# Fitting a minibinder to a DUF7086 protein

How can a small helical protein grip a surface where greasy and polar groups lie side by side? This site mixes leucine and methionine with serines, histidines and acids, so a binder must cover hydrocarbon without leaving polar groups stranded. The target is a DUF7086 domain-containing protein from flowering plants (Mesangiospermae), possibly just one domain of it.

Target sequence: MDEEMGRKRAKIEKDRLNLSLSPPLSPPRSQSPTHVDDGDLIVPPYPWATNREATVHTLSYLLSHNITTISGTVQCKRCNNQESMSYELHPKFMEISQFIREHKHAMHDRAPPEWMNPEFPACRTCSQPNCMKPVISTNESSINWLFLLLGQTLGCCTLSQLKFFCKHTKNHRTGAKDRVLYLTYLALCKQLDPTGPFDIHQY

Starting 72-residue minibinder: QSFFSFSSAYYYFAFWARLLNQVENDEEAENLIKVFIRLAKKEGVDEEDAARILRLLRALMRAMRRRRRRRQ

All structures and binding effects here come from computer prediction, not laboratory measurement. Each mutant is built on and compared with the template, the best design so far. Mutations always refer to the binder.

## Mutant 1

Problem: What does L39I, in helix 2, do?

Solution: Computed binding goes up, and this mutant becomes the template. Leucine only grazes target L63 and H90, whereas isoleucine rests against H90. Branching nearer the backbone probably suits that ring better. The binder resettles, and its E43 loses close packing with H90 but keeps a hydrogen bond to it.

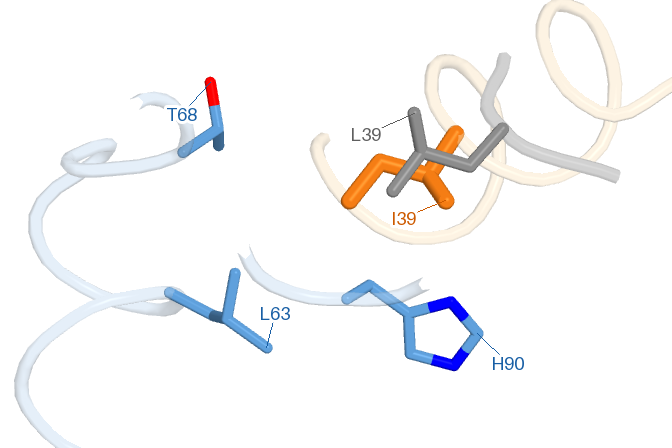
L39I near target L63, T68 and H90, with the old side chain gray, the new one orange and target residues blue. Dashes in these pictures mark polar contacts in a single prediction; the text goes by what most predictions agree on, which may be fewer bonds.

## Mutant 2

Problem: How does N31I+R38I+E43Q, all in helix 2, fare?

Solution: Predicted affinity decreases sharply. The three original side chains hydrogen-bond to the target's S64 backbone, N66 and H90, respectively, and all those bonds disappear. Binder W16 also trades its packing against target L63 and H90 for a hydrogen bond to H90. The combined losses are a plausible cause, but no mutation is isolated.

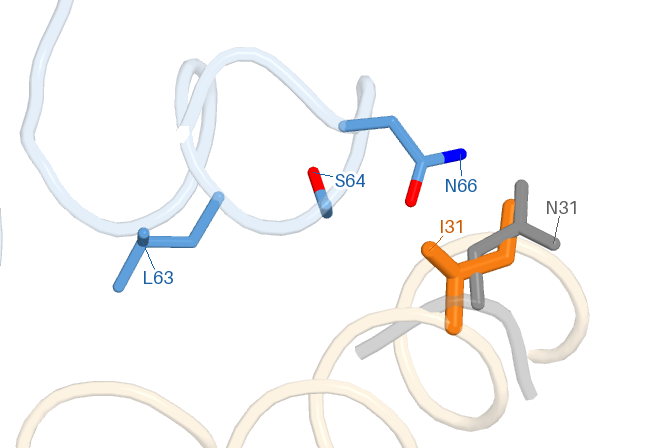
N31I with target L63, S64 and N66.

## Mutant 3

Problem: Does E28D, in helix 2, make a difference?

Solution: Computed binding is about level, so the template stays. Glutamate lies against target S64 and H65, which the shorter aspartate scarcely reaches. Close contact here appears dispensable, at least with the charge preserved.

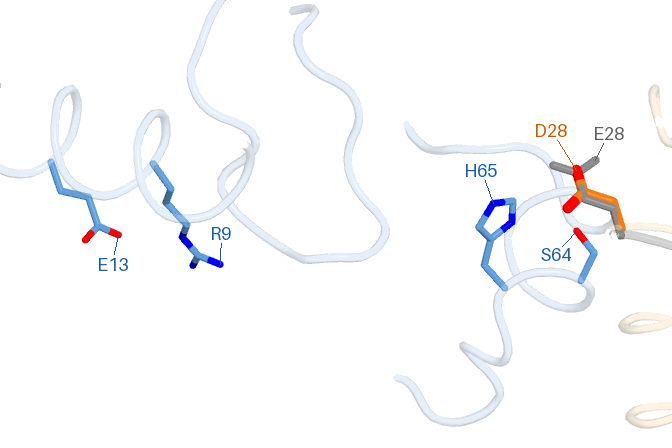
E28D with target R9, E13, S64 and H65.

## Mutant 4

Problem: What follows from F4Y+F15Y+L19F, in the opening loop and helix 1?

Solution: This is a much poorer predicted binder. Position 4 stays off the target. Binder Y15 hydrogen-bonds to target H90 but leaves L59, while binder F19 keeps L59 and exchanges packing against S60 for D193. The larger side chains may displace the binder, whose W16 loses target L63, though their separate effects are unknown.

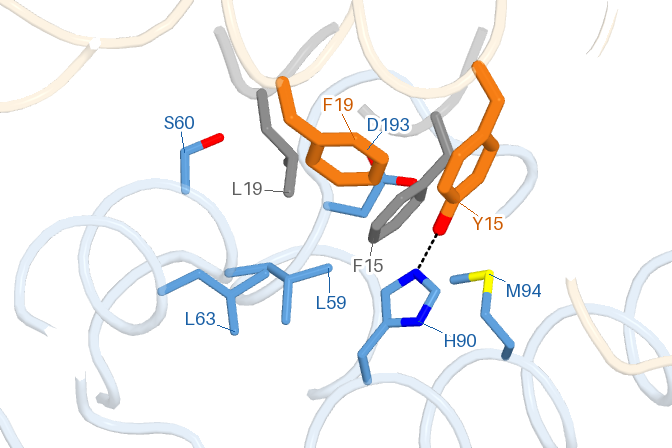
L19F and F15Y with target L59, S60, L63, H90, M94 and D193.

## Mutant 5

Problem: What happens when N31G removes a helix 2 side chain?

Solution: Predicted affinity hardly changes, and the mutation is not kept. The hydrogen bond to the backbone of target S64 goes, but the binder repositions and its V35 meets target N66 and T68, which may compensate.

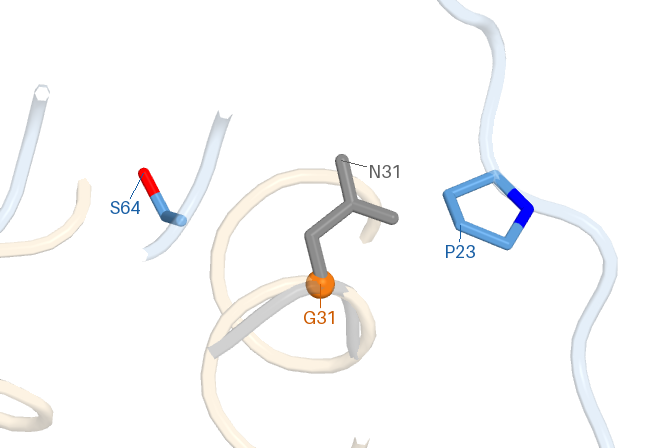
N31G with target P23 and S64, the old binder laid onto the new pose.

## Mutant 6

Problem: How does E43Y, in helix 2, compare?

Solution: It is predicted to weaken binding greatly. Glutamate hydrogen-bonds to target H90 and lies against P91, whereas tyrosine merely brushes P91. Binder L19 also loses its backbone hydrogen bond to target S60. A bulky neutral ring seems a poor substitute for a carboxylate beside this histidine.

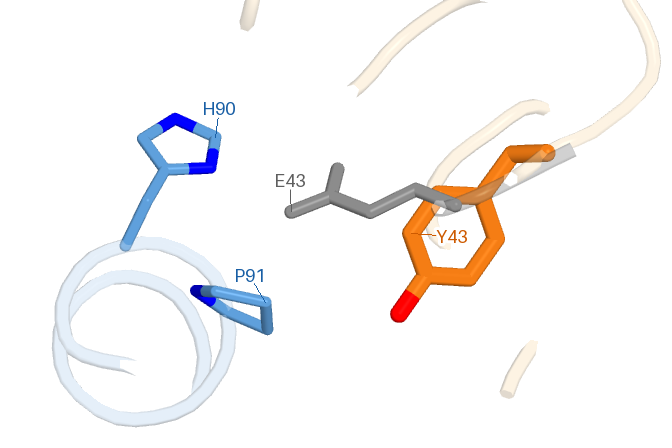
E43Y with target H90 and P91.

## Mutant 7

Problem: What comes of Q22F+E24D+E28Q, spanning the turn between helices 1 and 2?

Solution: The mutant underperforms badly in silico. Binder position 22 moves from target S60 to T195, position 24 stays clear, and binder Q28 still meets target S64 and H65. These modest contact changes do not explain so large a drop.

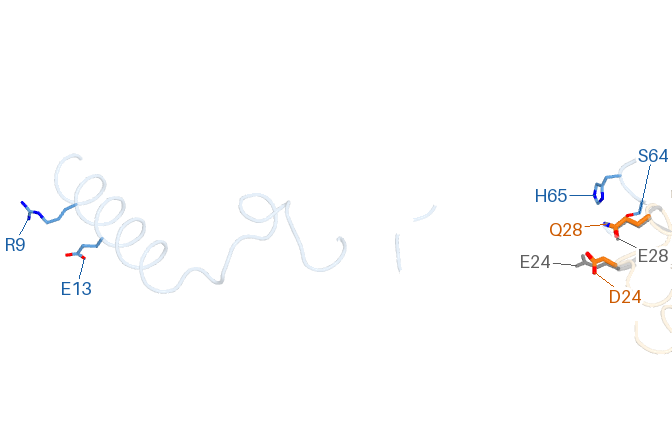
E28Q and E24D with target R9, E13, S64 and H65.

## Mutant 8

Problem: Does F4L, in the opening loop, matter?

Solution: Computed binding stays much the same, as the template does. Although the binder moves, neither side chain holds on to the target, which fits an indifferent position.

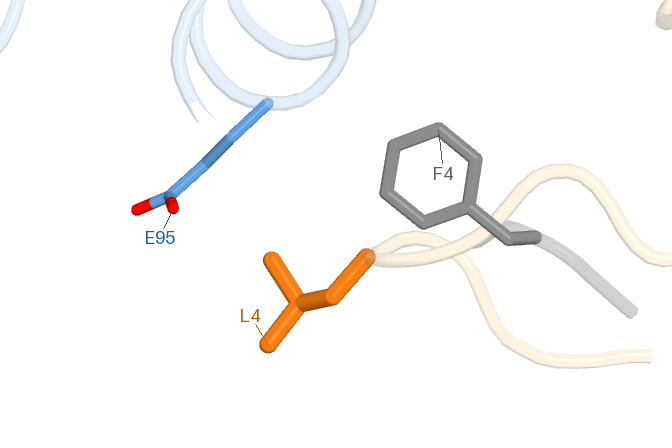
F4L with target E95, the old binder superimposed on the new pose.

## Mutant 9

Problem: What does S5F+F15H+N31G, spread over the opening loop and helices 1 and 2, do?

Solution: Predicted affinity increases, and all three mutations enter the template. Binder F5 reaches target E95, which serine did not. Binder H15 gives up target L59 but keeps M94 and hydrogen-bonds to H90. With glycine at 31, binder V35 again meets target T68.

N31G alone was neutral, so the gain probably involves one or both of the other mutations. The new hydrogen bond is no guarantee, since tyrosine made one too in mutant 4.

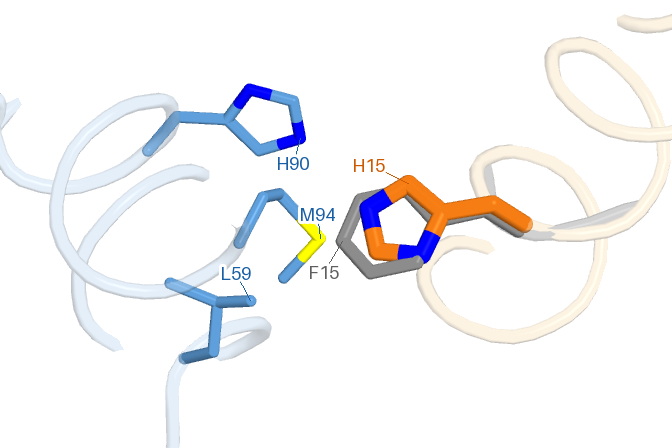
F15H with target L59, H90 and M94, the old binder laid onto the new pose.

## Mutant 10

Problem: How does Y10I+E28Y+I39V, in helices 1 and 2, perform?

Solution: Computed binding goes down steeply, with no reliable placement of the binder. In the template, Y10 is off the interface, E28 hydrogen-bonds to target H65, and I39 leans on target H90. Losing the acid or shortening the isoleucine could matter, but new contacts cannot be read.

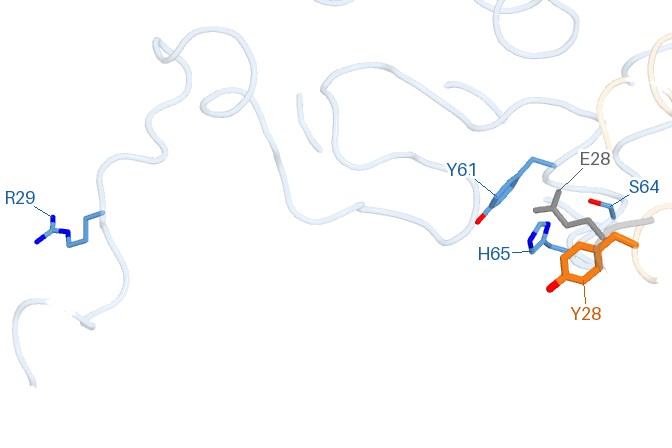
E28Y with target R29, Y61, S64 and H65.

## Mutant 11

Problem: What is the effect of A14R+G31N+R38E, in helices 1 and 2?

Solution: The set is predicted to weaken binding severely. Binder R14 finds no partner, and N31 regains the backbone of target S64. Binder E38 loses arginine's hydrogen bonds to target N66 and T68. Elsewhere, binder W16 parts from target L63, and binder E43 loses its bond to H90. Reversing the charge near target E88 might contribute, but is not tested alone.

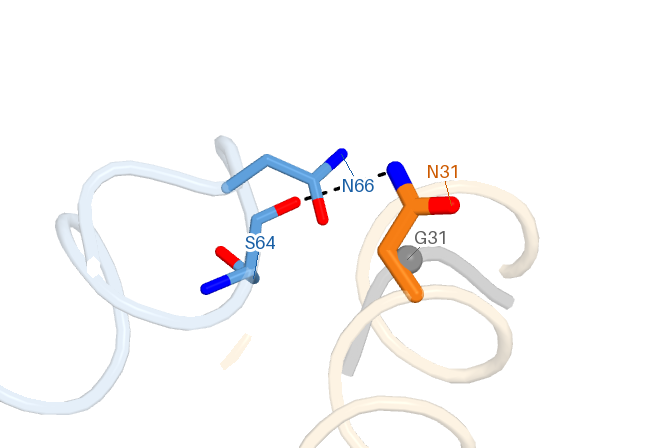
G31N with target S64 and N66.

## Mutant 12

Problem: What about F3Y+N21E+R67M, in the opening loop and helices 1 and 3?

Solution: This is an equivalent predicted binder, and it is set aside. None of these positions makes lasting contact with the target before or after, presumably why they tolerate change.

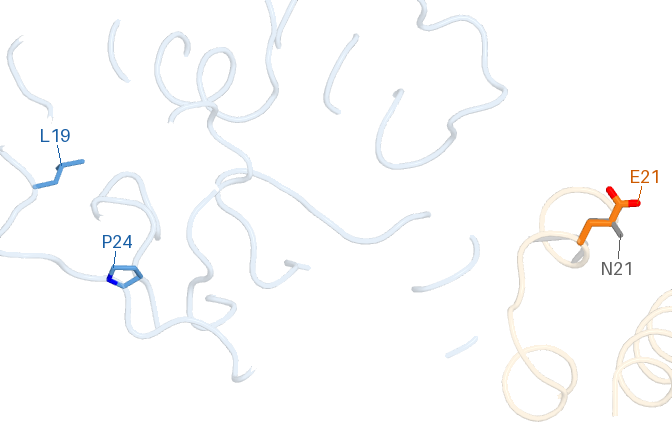
N21E with target L19 and P24.

## Mutant 13

Problem: How does E43Y behave on the present template?

Solution: Predicted affinity again decreases sharply. Tyrosine now sits properly against target P91, but the hydrogen bond to H90 is gone. The repeat suggests that packing here cannot replace glutamate's polar interaction.

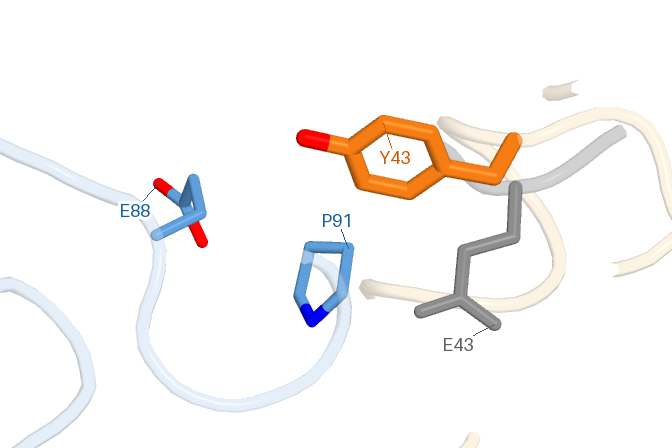
E43Y with target E88 and P91, the old binder superimposed on the new pose.

## Mutant 14

Problem: What does W16Q, in helix 1, do?

Solution: Computed binding goes down drastically, and the binder has no trustworthy position on the target. Tryptophan spans target L63 and H90 with its broad ring system. Smaller, polar glutamine probably cannot cover that surface, and here the single mutation accounts for the loss.

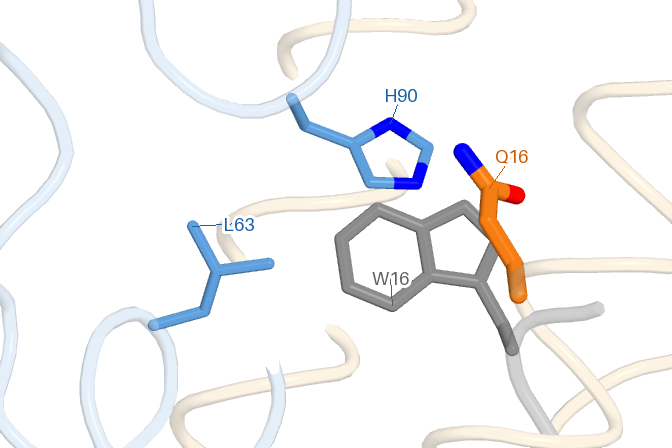
W16Q with target L63 and H90.

## Mutant 15

Problem: How does R38Q+K41R+R65A, in helices 2 and 3, compare?

Solution: It matches the template in silico without replacing it. Binder Q38 only skims target N66, giving up the hydrogen bonds to N66 and T68, while positions 41 and 65 remain unengaged. Those bonds therefore look expendable, though a new contact between binder S2 and target P91 may offset them.

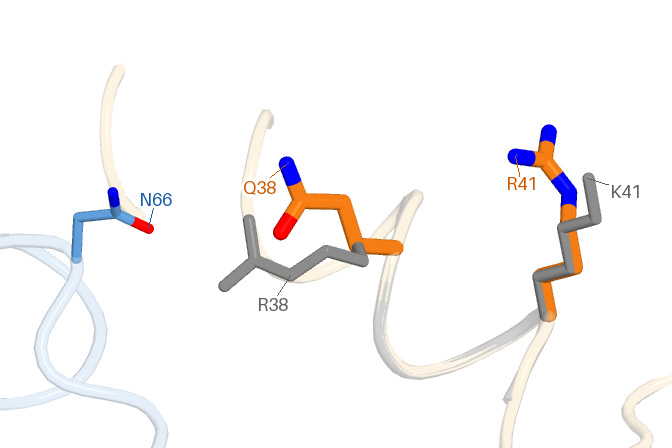
R38Q and K41R with target N66, the old binder laid onto the new pose.

## Mutant 16

Problem: Does R52A, in helix 3, have an effect?

Solution: Predicted affinity holds roughly steady, and the template is retained. Neither residue engages the target, so this charge seems to add little.

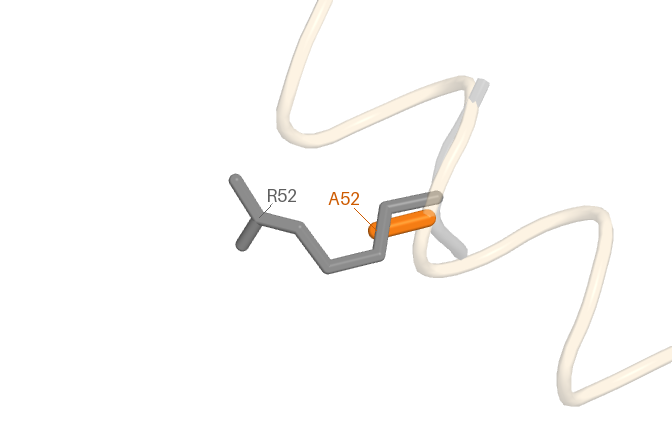
R52A, with no target residue close enough to draw.

## Mutant 17

Problem: What follows from H15L+G31Y+K42N, in helices 1 and 2?

Solution: The mutant is a far poorer predicted binder, with no dependable docking. Leucine cannot make binder H15's hydrogen bond to target H90, and asparagine cannot make binder K42's salt bridge to target E88. Tyrosine at 31 may also crowd target L63 and S64. Any of these could be responsible.

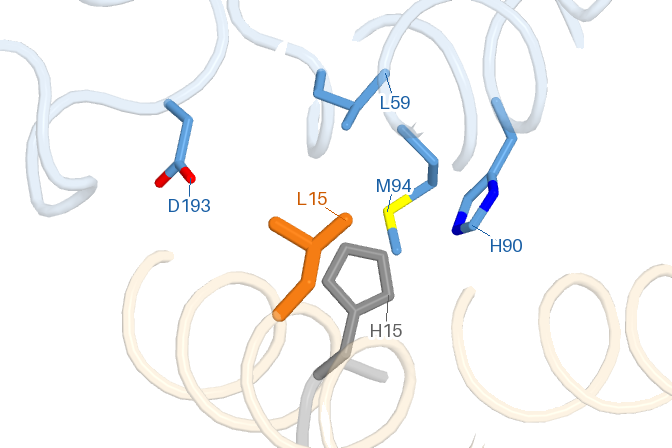
H15L with target L59, H90, M94 and D193.

## Mutant 18

Problem: What happens when R67E reverses a charge in helix 3?

Solution: Computed binding is essentially unmoved, so the mutation is not adopted. Glutamate touches target L25 where arginine had no partner, but an acid against a hydrocarbon side chain probably offers little.

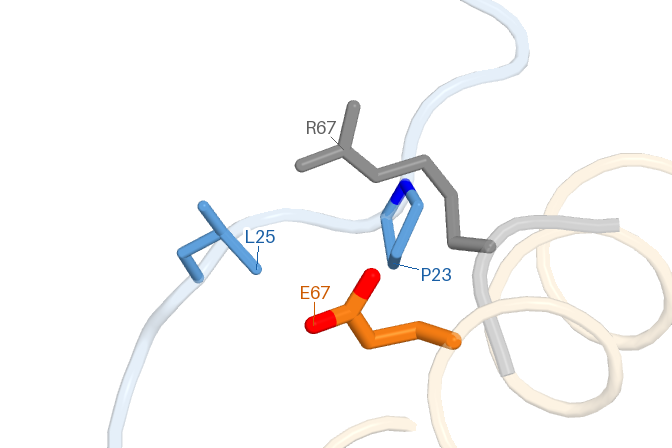
R67E with target P23 and L25.

## What does this target want?

The best design is mutant 9, which carries S5F+F15H+N31G+L39I. It outperforms the start in silico, and its interface is predicted with confidence.

Final sequence: QSFFFFSSAYYYFAHWARLLNQVENDEEAEGLIKVFIRIAKKEGVDEEDAARILRLLRALMRAMRRRRRRRQ

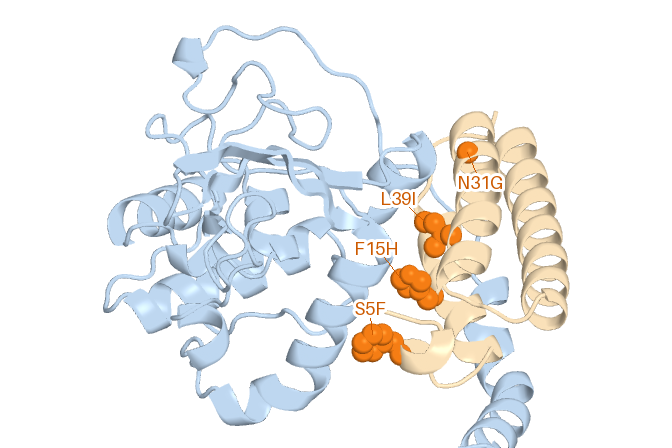
The final complex, with the target pale blue, the binder pale orange and side chains that differ from the start as orange spheres.

The predictions favor surrounding target H90 with both packing and polar partners. Single mutations give the clearest support: a broad aromatic at binder 16, spanning L63 and H90; isoleucine over leucine at 39; and glutamate at 43 to hydrogen-bond with the histidine.

Less certainly, they favor histidine at binder 15 and phenylalanines at 5 and 6, reaching target H90, M94 and E95. Binder L19, L32 and V35 supply aliphatic cover for target L59 and L63, while binder R18 and K42 pair with target D193 and E88. An acid at binder 28 suits target H65, and position 31 accepts glycine or asparagine.

For predicted affinity, avoid glutamine at binder 16 and tyrosine at 43. Added bulk at 19, 22 or 31, loss of the acid at 28, and an acid at 38 are suspect, but only as parts of combinations. The changes tried in helix 3 offer no computed gain.